Fitting a nanobody to an antibiotic biosynthesis monooxygenase

The surface our nanobody covers is largely helical, with greasy side chains beside a positively charged lysine. It belongs to an antibiotic biosynthesis monooxygenase from Actinomycetota. All structures and outcomes here are computed predictions, and real binding may differ.

Target: MIVVTEHRAGDDFLAPATQLLEVLAAAEGFISGQVGRSPDEPDIWIVSTRWRDVGSMRRGFGSFDAKVAAAPVMLSASDRVSAYEVLVQATPGELVDRSSDRA

Starting nanobody: EVQLVESGGGVVQPGGSLRLSCAASGSIGSIDVSAWYRQAPGKQRELVALITSDGRTHSADSVKGRFTISRVNAKDTVYLQMNSLRPEDTALYYCYMAIQRRGSMNNYWGQGTLVTVSS

Numbering runs sequentially along each chain, without an antibody scheme. Initially, binder D32 and V33 in CDR1 meet target K67, while CDR2 covers target F64 and V68. The binder's framework rests on target A71 and L75.

Problem: Is the mutation G103V likely to hurt the interaction?

Solution: No, it should help. Glycine at this CDR3 position has no lasting contact, whereas valine rests against target A83, plausibly burying some nonpolar surface. Binder T52 also gains contact with target K67, and the backbone of binder R102 hydrogen-bonds to target R58. This mutant becomes the incumbent, the design we build on.

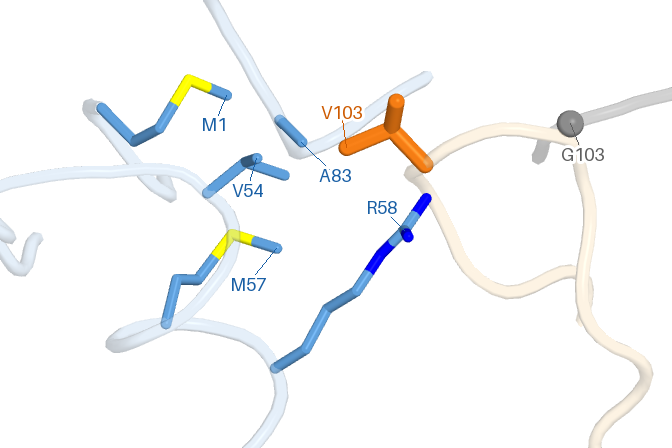
G103V near target V54, M57, R58 and A83, with the old residue gray, the new orange and the target blue. Throughout, dashed lines are the polar contacts of just the one model drawn; the text counts only contacts that most of the models share.

Problem: What does S104K do to affinity?

Solution: It is predicted to lower it. Serine in CDR3 hydrogen-bonds to the backbone of target A83, while lysine only grazes target D79. A passing approach to an opposite charge seems a poor trade for that bond. We keep serine.

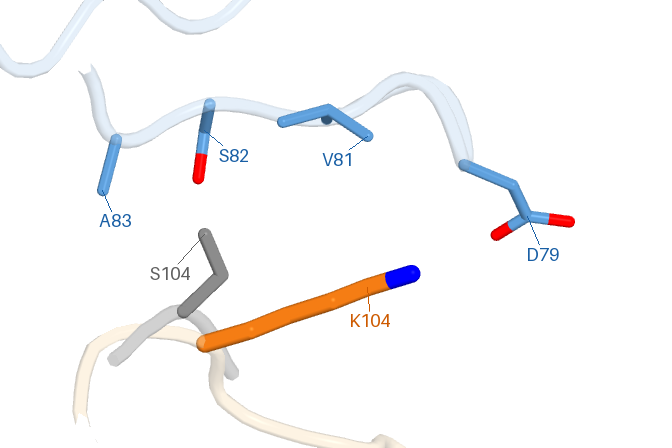
S104K with target D79, V81, S82 and A83.

Problem: Which should bind more tightly, the incumbent or its R56Y, T57V, N107L mutant?

Solution: The incumbent, by a wide predicted margin. In its CDR2, R56 lies against target F64 and T57 brushes the same residue. In CDR3, N107 skims target M74 and A77 through D79. The mutant cannot be placed reliably on the target, so we cannot assign blame among these more hydrophobic replacements.

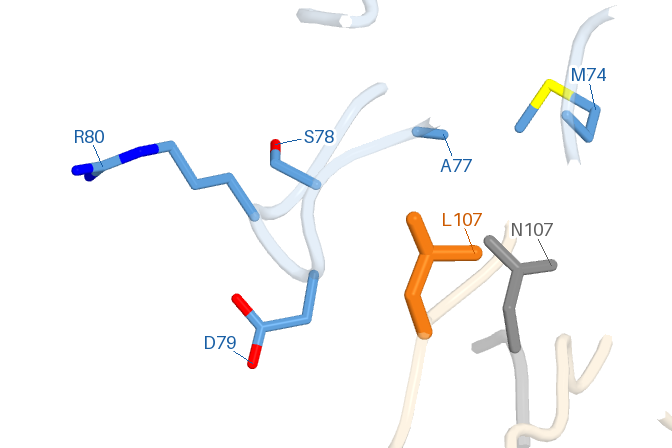
N107L with target M74 and A77 through R80.

Problem: Where does L50Y land relative to the incumbent?

Solution: Far below it in the prediction. Leucine in CDR2 sits against target V68, a natural nonpolar pairing. With tyrosine, no dependable binding arrangement emerges, perhaps because the ring is too bulky. Leucine stays.

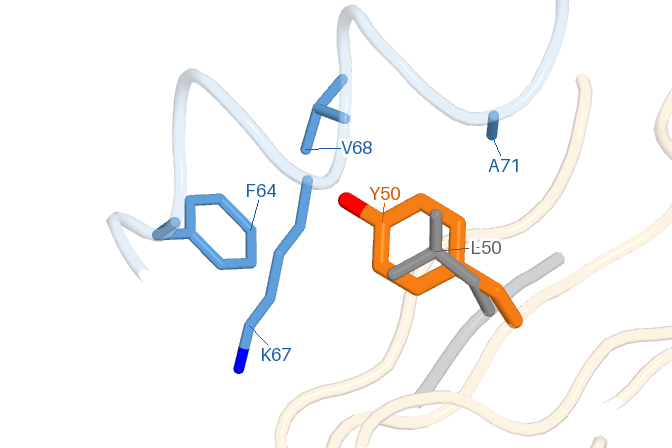
L50Y with target F64, K67, V68 and A71.

Problem: Would V33F, T52L and R102E together harm the interaction?

Solution: Yes, the predicted harm is severe. In the incumbent, V33 touches target K67, T52 touches target F64 and K67, and the backbone of binder R102 bonds to target R58. The mutant's placement is uncertain. Crowding around the lysine is one possibility, but no mutation is isolated, and none is kept.

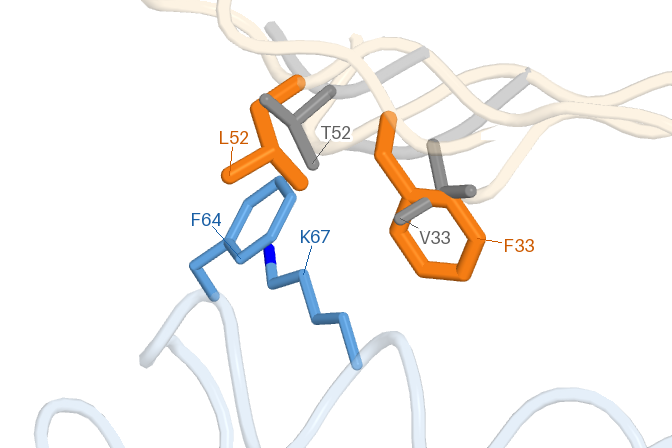
T52L and V33F with target F64 and K67.

Problem: How does N106D change affinity?

Solution: Predicted affinity hardly moves. Asparagine in CDR3 has no regular partner, while aspartate forms a salt bridge with target R80. Binder S104 also meets that arginine, and binder M105 pairs backbones with target V81. However, binder R101 now sits near target R80, and repulsion may offset the gains. The incumbent stands.

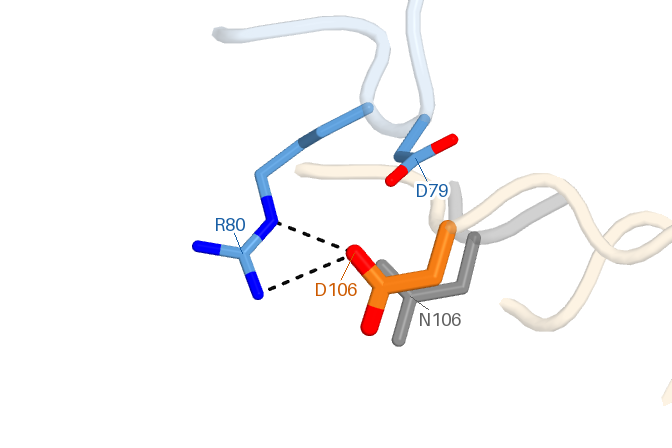
N106D with target D79 and R80.

Problem: Compare the R102E, S104G, M105W mutant with the incumbent: which should hold the target more tightly?

Solution: The mutant is predicted to. Binder E102 retains the backbone bond to target R58 and adds packing and a salt bridge with the target's own R102. Binder W105 lays its broad ring against target M57 and F61, where methionine had no lasting contact. Binder G104 gives up serine's bond to target A83. Charge pairing and hydrophobic burial may both contribute, and all three mutations go forward.

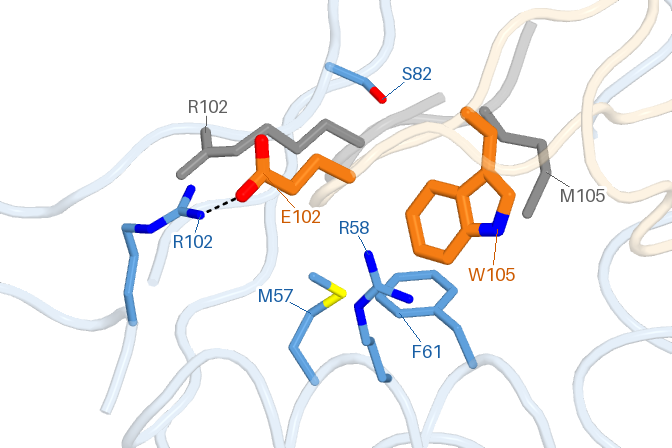
R102E and M105W with target M57, R58, F61 and R102.

Problem: Where does a mutant with V103R and N107S rank?

Solution: It is computed to fall far below the incumbent. Both valine and arginine at binder 103 contact target V54, but binder E102 loses its packing and salt bridge with target R102. Serine also loses asparagine's light touch on target M74 and D79. Extra positive charge may disturb this arginine-bearing patch, though either mutation could be responsible. We discard both.

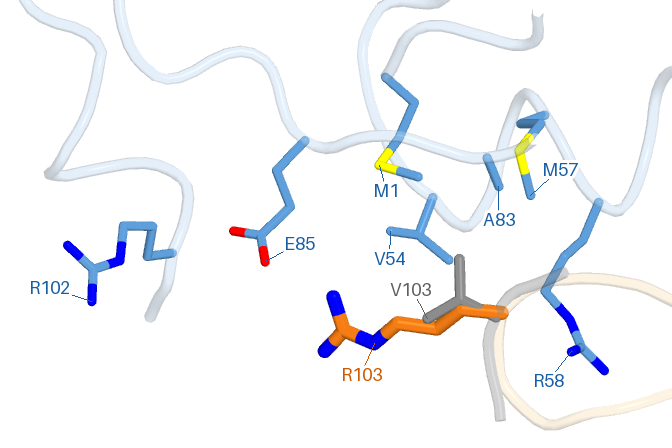
V103R with target V54, R58, E85 and R102.

Problem: Is N106D likely to do harm in the present incumbent?

Solution: No, the interaction is expected to stay about the same. Neither asparagine nor aspartate engages the target consistently here, so the added charge has no evident partner. The mutation is not adopted.

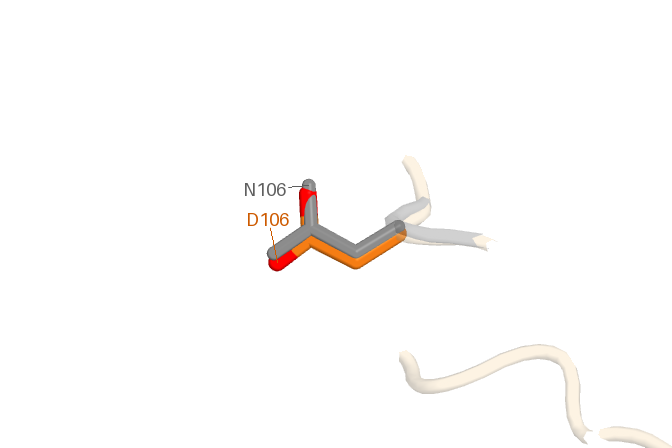
N106D, with no target residue near enough to draw.

Problem: What do G104S and N106E do to affinity?

Solution: They are expected to reduce it. Binder G104 just reaches target A83, serine makes no lasting contact, and position 106 is unengaged either way. These contacts do little to explain the decline. The incumbent remains.

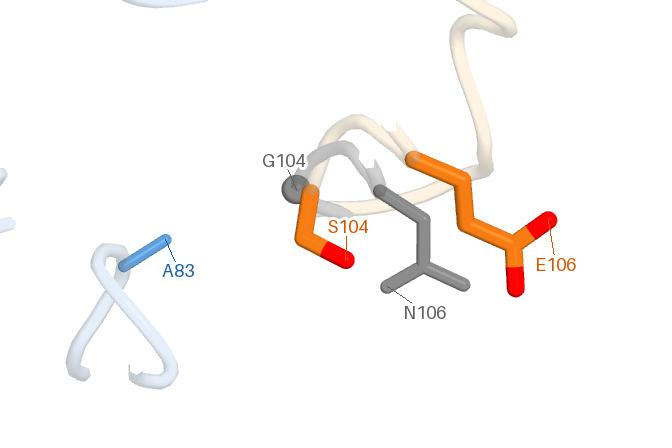
G104S and N106E with target A83.

Problem: Which is the tighter predicted binder, the incumbent or its S53E, A98N mutant?

Solution: The mutant. Position 53 in CDR2 only brushes target K67 before and after, and position 98 in CDR3 has no steady partner. Glutamate may offer the lysine some attraction, but the contacts leave the gain unexplained. Both mutations are kept.

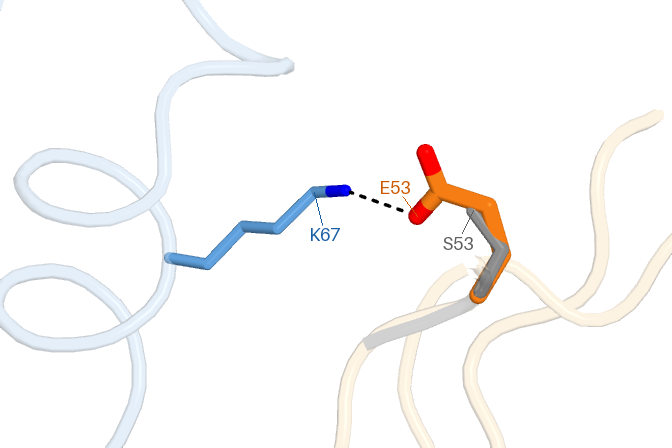
S53E with target K67.

Problem: Where do I99V and N106D together place the design?

Solution: Above the incumbent, as modelled. Position 99 in CDR3 stays unengaged, while binder D106 forms a salt bridge to target R80 that asparagine lacked. Since N106D alone made little difference in earlier backgrounds, its value may depend on the surrounding loop, or I99V may contribute indirectly. We carry both forward.

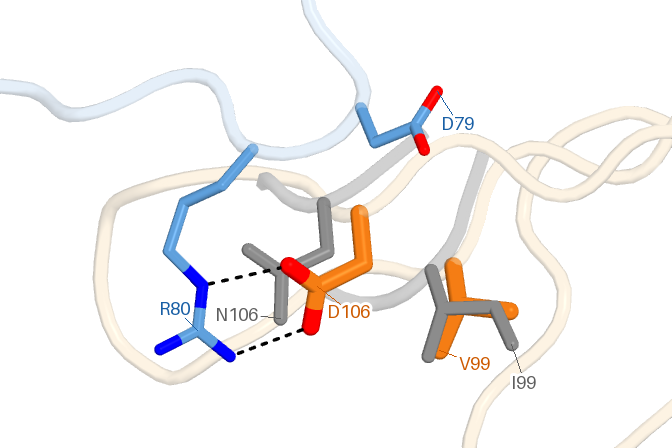
N106D and I99V with target D79 and R80.

Problem: Is D106E likely to weaken the interaction?

Solution: Yes, it is predicted to. The charge is unchanged, yet the salt bridge to target R80 disappears. Binder R101 also loses contact with that arginine, as does binder R45 with target L75. One extra methylene apparently spoils the geometry, so aspartate stays.

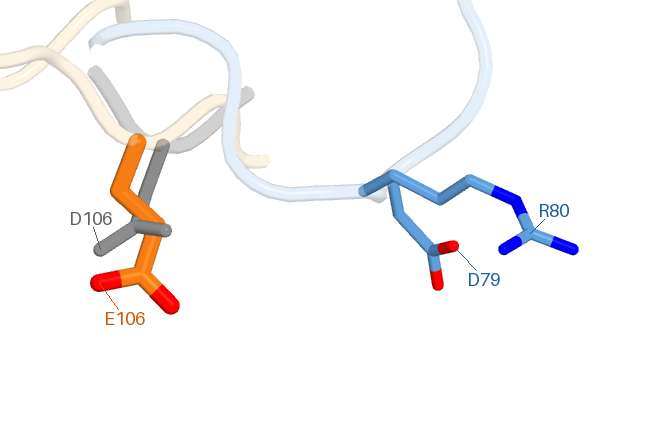
D106E with target D79 and R80.

Problem: What do L50Y, Y96R and N107Y together do to affinity?

Solution: They lower predicted affinity sharply, and the incumbent stays. Its L50 meets target V68, its Y96 in CDR3 grazes target M74, and its N107 hydrogen-bonds to the backbone of target S78 and D79. The mutant has no trustworthy placement. L50Y is damaging alone and may suffice to explain this, so the other two cannot be judged.

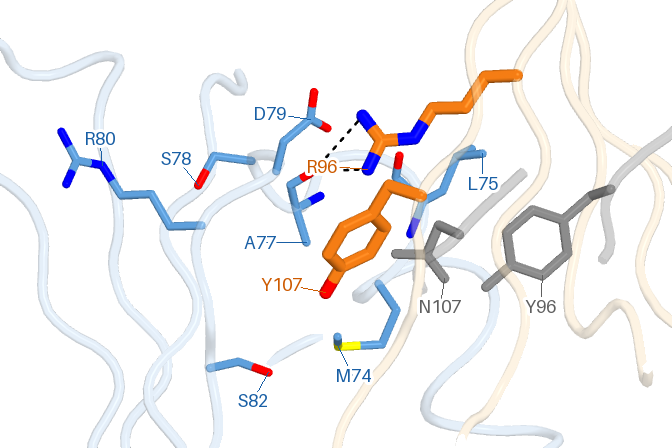
N107Y and Y96R with target M74, L75, S78 and D79.

Problem: Set the R101L, D106N mutant beside the incumbent: which should bind better?

Solution: The prediction favors the incumbent. Binder R101, despite the like charge, lies against target R80 and bonds to the backbone of target V81. Leucine instead makes a backbone bond to target R58. Asparagine forfeits the salt bridge to target R80, while binder V103 leaves target A83 and binder W105 leaves target V81. Removing a repulsion seemingly cannot repay these losses, and neither mutation is kept.

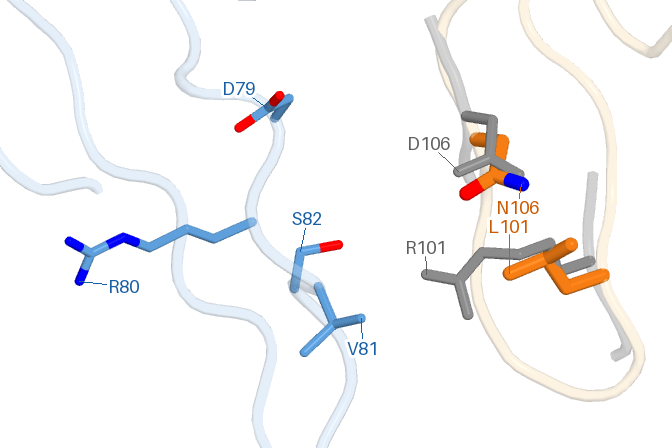
R101L and D106N with target D79 through S82.

Problem: Where does H58R stand against the incumbent?

Solution: About level in the prediction. Histidine in CDR2 rests on target V68, and the longer arginine reaches target F64 as well. An added contact need not bring an advantage, and histidine stays.

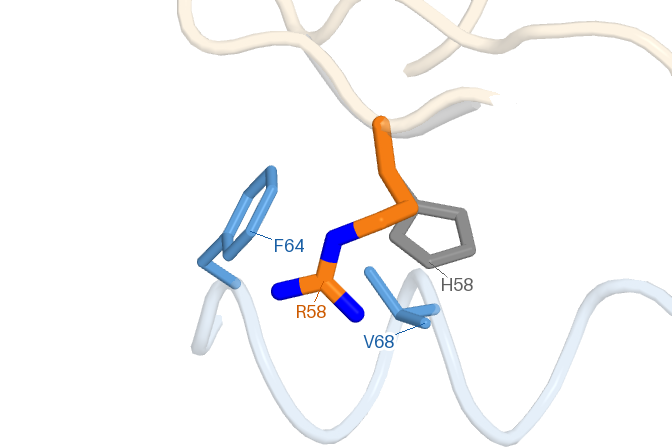
Binder H58R with target F64 and V68.

The best design overall carries S53E, A98N, I99V, R102E, G103V, S104G, M105W and N106D. It is predicted to bind far better than the starting nanobody, with a confidently modelled interface.

Final nanobody: EVQLVESGGGVVQPGGSLRLSCAASGSIGSIDVSAWYRQAPGKQRELVALITEDGRTHSADSVKGRFTISRVNAKDTVYLQMNSLRPEDTALYYCYMNVQREVGWDNYWGQGTLVTVSS

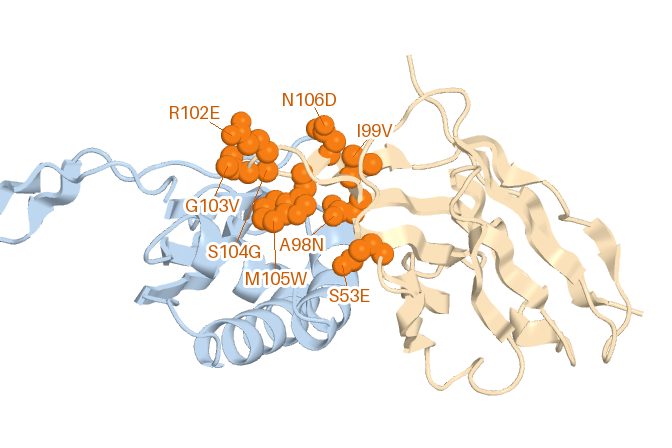
The final complex, with the target pale blue, the binder pale orange and the side chains that differ from the start as orange spheres.

What, then, does this target want? Over its helical surface, the predictions favor modestly sized binder side chains: L50 on target V68, and V33 and T52 on target K67, with acidic binder D32 and E53 bridging to that lysine. Aromatic binder Y37 and W109 cover target L75.

In CDR3, they favor nonpolar V103 against target V54 and A83, and the large ring of W105 against target V3, F61 and V81. Acidic binder E102 and D106 pair with target R102 and R80, while polar binder R101 and N107 hydrogen-bond to the target's loop backbone. The predictions argue against tyrosine at binder 50, lysine at 104 and glutamate at 106. On the weaker evidence of combined mutations, they also discourage extra bulk at 33 and 52, arginine at 103 and replacing N107.